Q: The target is a DUF1652 domain-containing protein from Pseudomonas, with the sequence: MISDLEIKHVLETAFLPDRCACSLDPYGSITVQIYDQRSGKLLLTVAGISRVEVASSRSIANLVGQIREEIRLREIVDVRNSGARQK

The starting minibinder is: GRRRRYRRVMILELDIGGRRASFEVFVDDDGNVEARPIDPDNPAAPEAAPLVQEIIRESAAALRRRPPHRDRRVSYNFPAAQ

Predicted complex (target, then binder):
């Protein structure tokens, strides 16, 4: 059984060099916040993560992959919209 | 049509320079991914809507595969427009 401390540690190290803050609600939901390593600004918050999504190493890996994809998508959208704003 | 079956897959929030707007994201029976503002009177919603459309377009294949998740919320933070 994976403890809350282990879940928090795994998630908080999964997105390096970007910083991740992981909060576990005692009533079962999990929130992950991703901060840009350079600026320190908040990039992404994922809330309402269920305990089944972190119940095993495989489920955690799937969740990490989903969040990494969301980070990449945010960056793509930001670059497109930065270009439009600067022109 | 009259067939309005859909599943909500997340709430998507955009925070643009501190101005926040939230959208319900759902997938219908035909596989269309749509977003609706939760508060249509929020003045930040028109500003956020084009970015929301980009996000759901780029995510559509993944969102179609996701199960319903009433509690999932994803918030994207972007810098203020110039």
């Amino acid at each position: 059984m994976i403890s809350d401390l282990e879940i928090k540690h795994v998630l908080e190290t999964a997105f390096l060099p970007d910083r991740c803050a992981c909060s576990l609600d005692p009533y079962g939901s999990i929130t992950v916040q991703i901060y840009d390593q350079r600026s320190g600004k908040l990039l992404l918050t994922v809330a309402g993560i269920s305990r089944v999504e972190v119940a095993s190493s495989r489920s955690i890996a799937n969740l990490v992959g989903q969040i990494r994809e969301e980070i990449r998508l945010r960056e793509i959208v930001d670059v497109r919209n930065s270009g439009a704003r600067q022109k | 049509g009259r067939r309005r079956r859909y599943r909500r897959v997340m709430i998507l929030e955009l925070d643009i320079g501190g101005r926040r707007a939230s959208f319900e994201v759902f997938v219908d029976d035909d596989g269309n991914v749509e977003a609706r503002p939760i508060d249509p009177d929020n003045p930040a919603a028109p500003e956020a809507a084009p970015l929301v459309q980009e996000i759901i377009r780029e995510s559509a294949a993944a969102l179609r595969r996701r199960p319903p998740h009433r509690d999932r919320r994803v918030s994207y933070n972007f810098p203020a427009a110039q």

A: Every structure and binding effect described here is a computational prediction, not a measurement.

Q: The first variant changes binder Ala62 to Arg, at a helix position with no steady target contact. Is it predicted to bind less well than the starting design?

A: No, better binding is predicted. Arg62 forms a salt bridge with target Glu69, although binder Arg66 loses its own with target Glu70. A long, positive side chain probably suits this acidic stretch of helix. This variant becomes the template, the design on which further replacements are made.

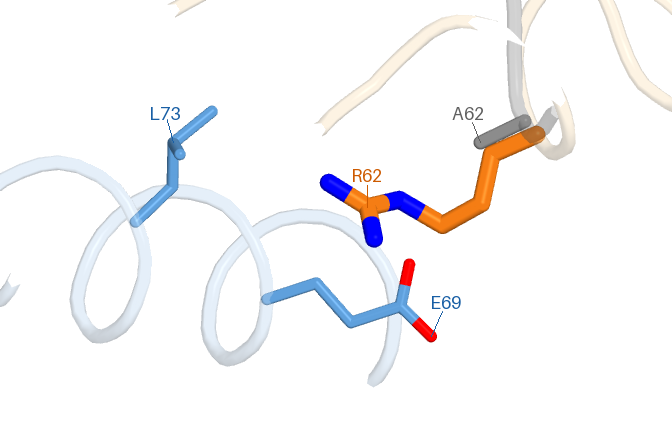
Binder Ala62 to Arg beside target Glu69 and Leu73, with the old side chain gray, the new one orange and target residues blue. These views use one predicted model apiece and draw its polar contacts as dashes; some don't hold up in repeat predictions, and the text doesn't count them.

Q: Binder Leu51 rests against target Val77 and Asn81, and binder Ser75 pairs backbones with target Thr45. Weaker or stronger: Leu51 to Val with Ser75 to Gly?

A: Neither, by prediction, so the template stays. The shorter Val51 only grazes its partners, while Gly75 keeps the pairing, which needs no side chain.

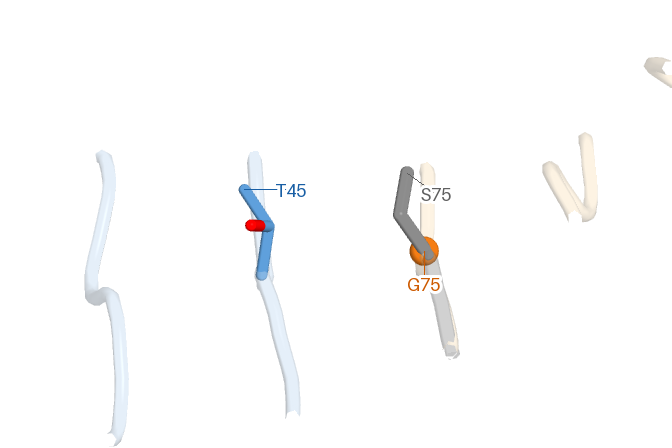
Binder Ser75 to Gly beside target Thr45.

Q: Binder Asp71 brushes target Ala47 and Gly48, and binder Phe78 lies against target Arg74, Val77 and Asp78. How does Asp71 to Tyr with Phe78 to His fare?

A: It is predicted to fare far worse. Tyr71 only skims Gly48, and His78 keeps just Asp78. Binder Glu58 also loses its salt bridge with target Arg80. The more polar histidine may cover this patch poorly, but the bulky tyrosine could share the blame.

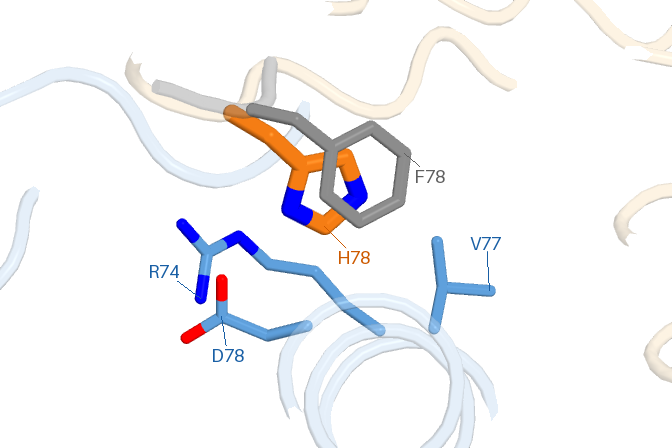
Binder Phe78 to His with target Arg74, Val77 and Asp78.

Q: Binder Tyr76 touches target Leu44 and Arg74 and hydrogen-bonds to target Glu70. Could Tyr76 to Leu, with Ser75 to Ala at the backbone pairing next door, weaken the interaction?

A: Yes, it is expected to. Ala75 keeps the pairing, and Leu76 still touches Leu44 and Arg74 but cannot make the hydrogen bond. Binder Asn77 also stops resting against target Leu43. The strand may sit less snugly, though the cause is unclear.

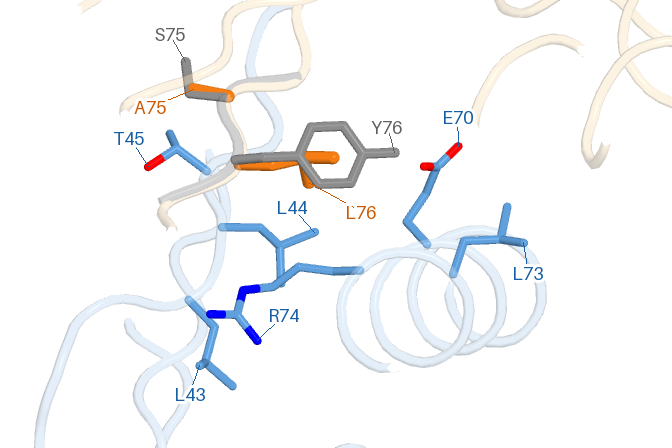
Binder Tyr76 to Leu and Ser75 to Ala, with target Leu44, Thr45, Glu70 and Arg74.

Q: Take binder Tyr76 to Val alone, starting from those same tyrosine contacts. Is weaker binding predicted?

A: No, comparable binding is expected, and the template is unchanged. Val76 keeps Leu44 and Arg74 without bonding to Glu70, so that bond seems dispensable and hardly explains the previous result. Valine's preference for strands may help.

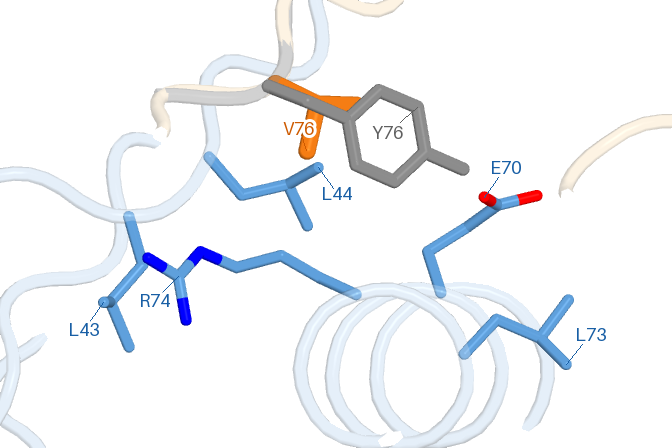
Binder Tyr76 to Val near target Leu44, Glu70 and Arg74.

Q: Binder Glu58 touches target Leu73 and pairs with target Arg80, while binder Phe78 covers target Arg74, Val77 and Asp78. Weaker or stronger: Glu58 to Met with Phe78 to Gln?

A: Weaker, in the predictions. Met58 touches target Leu73 and Ile76 but has no salt bridge. Gln78 leaves all three partners and merely brushes target Leu42. A polar residue at 78 is again a suspect, though not tested alone.

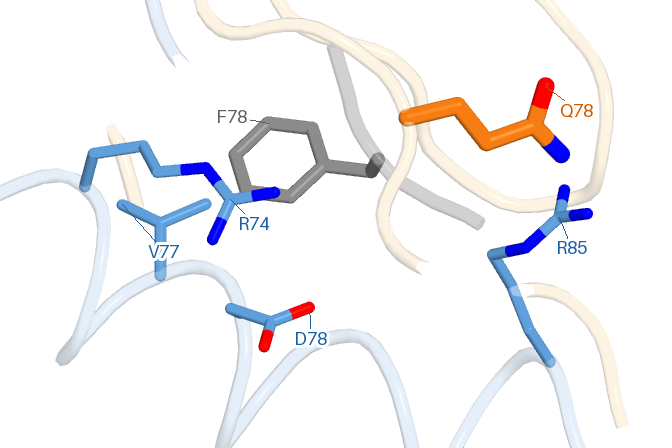
Binder Phe78 to Gln with target Arg74, Val77, Asp78 and Arg85.

Q: Binder Leu51 and Phe78 both touch target Val77, among their other partners. How does Leu51 to Ile with Phe78 to Leu fare?

A: It is predicted to fare better, and becomes the template. Both new residues keep their predecessors' contacts, and binder Tyr76 now also meets target Leu73 and Val77. The nonpolar cluster may fit together more closely, although neither replacement can be credited separately. Position 78 apparently needs no aromatic ring.

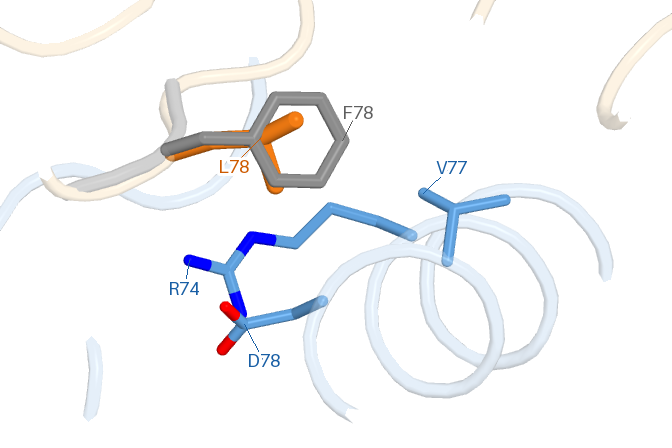
Binder Phe78 to Leu against target Arg74, Val77 and Asp78.

Q: Binder Tyr76 now touches target Leu44, Leu73, Arg74 and Val77 and bonds to Glu70, while binder Ser75 pairs with target Thr45. Could Ser75 to Thr with Tyr76 to Val weaken the interaction?

A: Unlikely; predicted binding stays similar, and the template stands. Thr75 holds the pairing, while Val76 retains only Arg74. Both are branched residues that favor strands, which might offset the lost contacts.

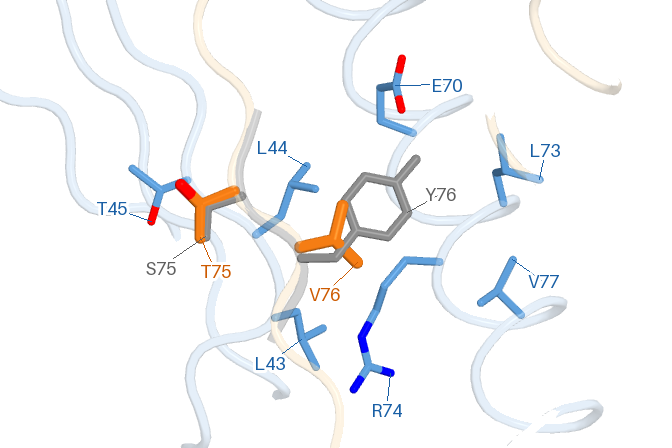
Binder Tyr76 to Val and Ser75 to Thr, with target Leu44, Thr45, Leu73, Arg74 and Val77.

Q: Binder Glu58 still meets target Leu73 and Arg80. Is weaker binding predicted for Glu58 to Leu?

A: No, comparable binding is predicted, so Glu58 remains. Leu58 keeps Leu73 but gives up the salt bridge, and binder Glu54 loses a hydrogen bond to target Asn81. The salt bridge seems to count for little, which strengthens the suspicion against the earlier Gln78.

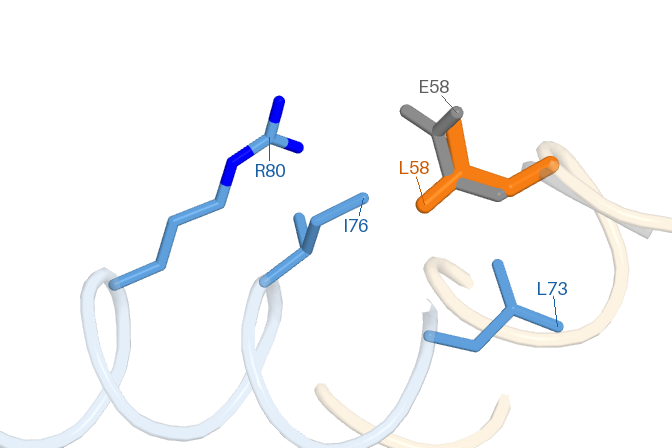
Binder Glu58 to Leu with target Leu73, Ile76 and Arg80.

Q: In a binder loop, Arg66 grazes target Asn62, and Asp71 grazes target Ala47 and Gly48. Weaker or stronger: Arg66 to Asn with Asp71 to Gly?

A: Stronger, by prediction, and this is the new template. Asn66 hydrogen-bonds to target Asn62 and Gln66, and the backbone of binder His69 gains a bond to target Glu53. Gly71 stays in light contact. The short amide may suit these polar partners, and glycine may let the loop settle, but their shares cannot be separated.

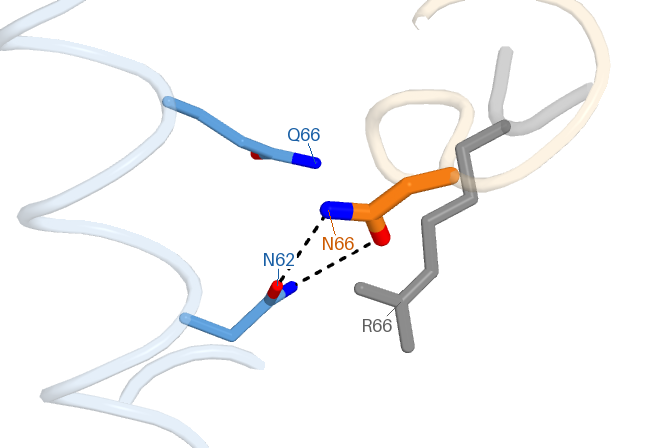
Binder Arg66 to Asn with target Asn62 and Gln66.

Q: Binder Arg73 touches target Ala47 and pairs backbones with it, and binder Val74 sits against target Leu44 and Glu70. How does Arg73 to Ile with Val74 to Arg fare?

A: Far worse, according to the predictions. Ile73 keeps both contacts with Ala47. Arg74 gains a salt bridge with Glu70 but leaves Leu44, and binder His69 and Tyr76 lose their bonds to target Glu53 and Glu70. A long, charged side chain may crowd a site suited to valine.

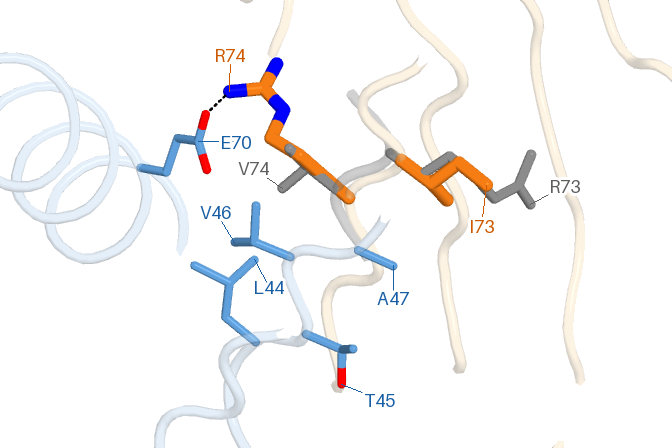
Binder Val74 to Arg and Arg73 to Ile, with target Leu44, Ala47 and Glu70.

Q: Binder Arg70 skims target Gly48, and binder Arg73 lies along target Ala47. Could Arg70 to Pro with Arg73 to Tyr weaken the interaction?

A: Unlikely; it should stay similar in the models, and the template is kept. Both new residues preserve those contacts. Position 73 seems to work mainly through its backbone, which points toward Val74 to Arg as the previous variant's trouble.

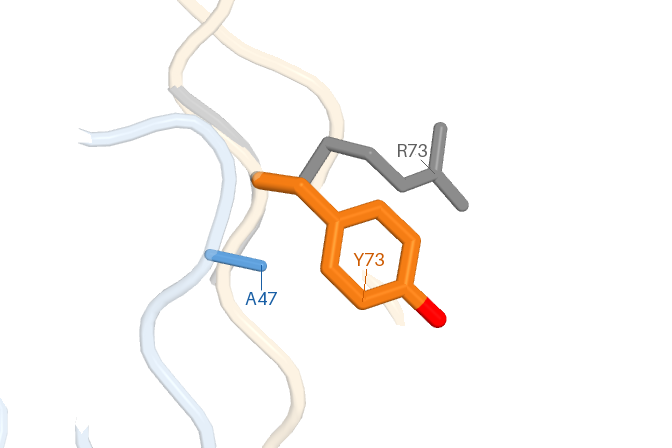
Binder Arg73 to Tyr beside target Ala47.

Q: In this template, binder Tyr76 still reaches target Leu44, Glu70, Leu73, Arg74 and Val77. Is weaker binding predicted for Tyr76 to Val alone?

A: No, comparable binding is expected again, and tyrosine stays. Val76 keeps only Leu44 and Arg74, so the ring's extra reach appears optional.

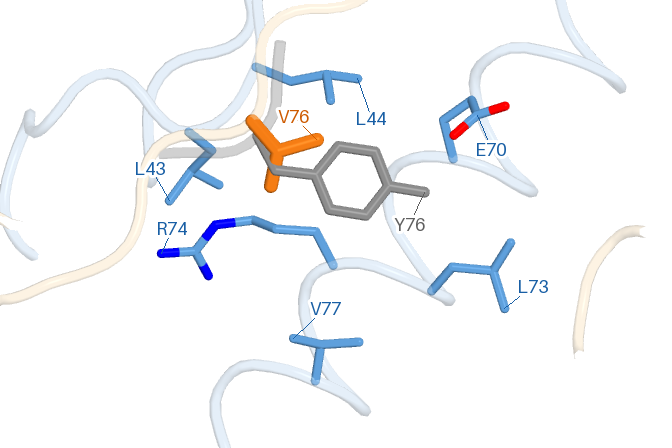
Binder Tyr76 to Val with target Leu44, Glu70, Leu73, Arg74 and Val77.

Q: Binder Arg3, near the start of the chain, has no lasting target contact. Weaker or stronger: Arg3 to Pro?

A: Neither is predicted, so it is not carried forward. Pro3 makes no steady contact either, which probably explains the indifference.

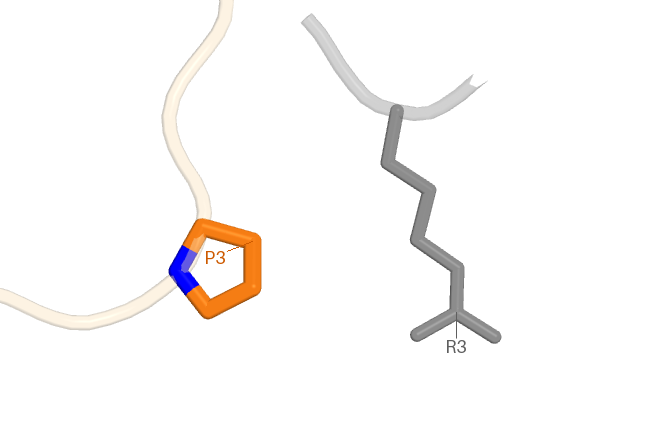
Binder Arg3 to Pro, with the old binder laid onto the new pose and no target residue close enough to draw.

Q: Binder Arg72 forms a salt bridge with target Glu53 and a hydrogen bond with target Gln66. How does Arg72 to Asn fare?

A: It is predicted to fare worse. Asn72 manages only a hydrogen bond to Glu53. Binder Asn66 loses a bond to Gln66, and binder His69 loses its contact with target Ser50 and its backbone bond to Glu53. Arginine's charge and reach probably anchor the whole loop.

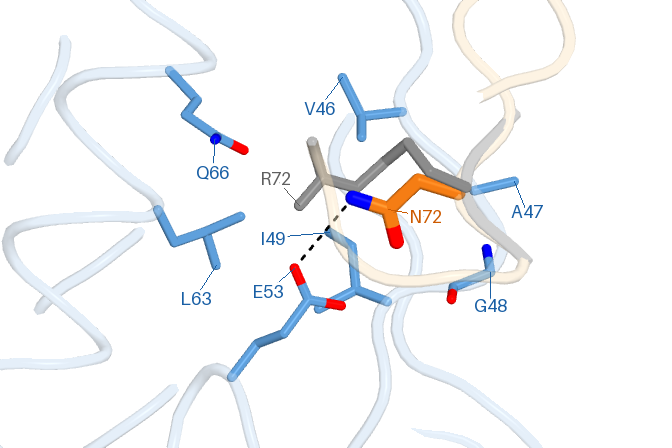
Binder Arg72 to Asn near target Glu53, Leu63 and Gln66.

Q: On the binder helix, Ile55 brushes target Val77 and Ser59 brushes target Leu73. Could Ile55 to Met with Ser59 to Met weaken the interaction?

A: Unlikely; predicted binding stays similar, and the template holds. Both methionines settle against Leu73, but binder Ile51 and Tyr76 lose Val77, so gains and losses may cancel.

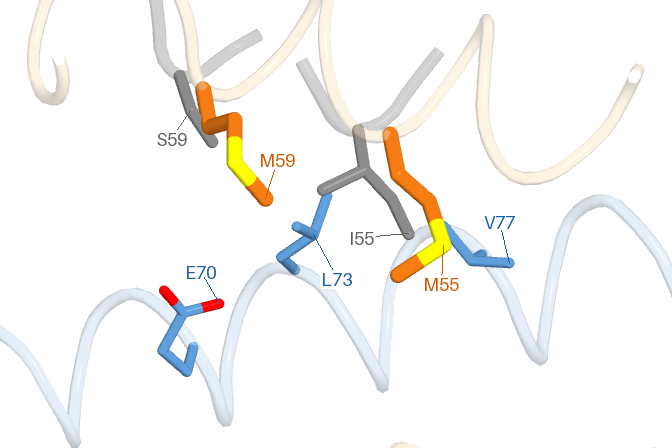
Binder Ile55 to Met and Ser59 to Met, with target Glu70, Leu73 and Val77.

Q: Which design is best overall?

A: The one combining Ala62 to Arg, Leu51 to Ile, Phe78 to Leu, Arg66 to Asn and Asp71 to Gly. It is predicted to bind far better than the start, with a confidently modelled interface. Its sequence is: GRRRRYRRVMILELDIGGRRASFEVFVDDDGNVEARPIDPDNPAAPEAAPIVQEIIRESAARLRRNPPHRGRRVSYNLPAAQ

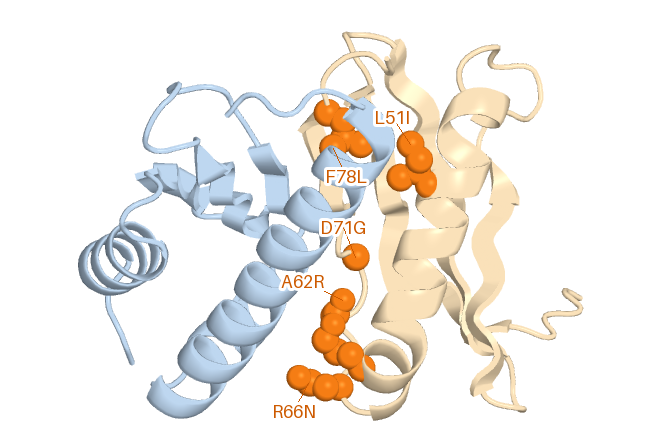
The final complex, with the target pale blue, the binder pale orange and side chains that differ from the start as orange spheres.

Q: What does this target want from a binder?

A: The predictions favor a strand whose backbone, at binder positions 73, 75 and 77, pairs with target Ala47, Thr45 and Leu43. Beside it they favor nonpolar side chains: a compact valine at 74 against target Leu44, and leucine at 78 with isoleucine at 51 around target Val77. Binder position 76 accepts tyrosine or valine against target Arg74, though leucine there, combined with Ala75, does worse.

On the polar side, they favor binder Arg62 near target Glu69 and Glu70, binder Arg72 reaching target Glu53, and binder Asn66 bonding to target Asn62 and Gln66, accompanied by Gly71.

They argue against shortening binder Arg72 to asparagine and, from paired replacements only, against polar residues at 78 or arginine at 74. A new salt bridge or extra nonpolar contact brings no assured gain in predicted binding when neighboring contacts are lost.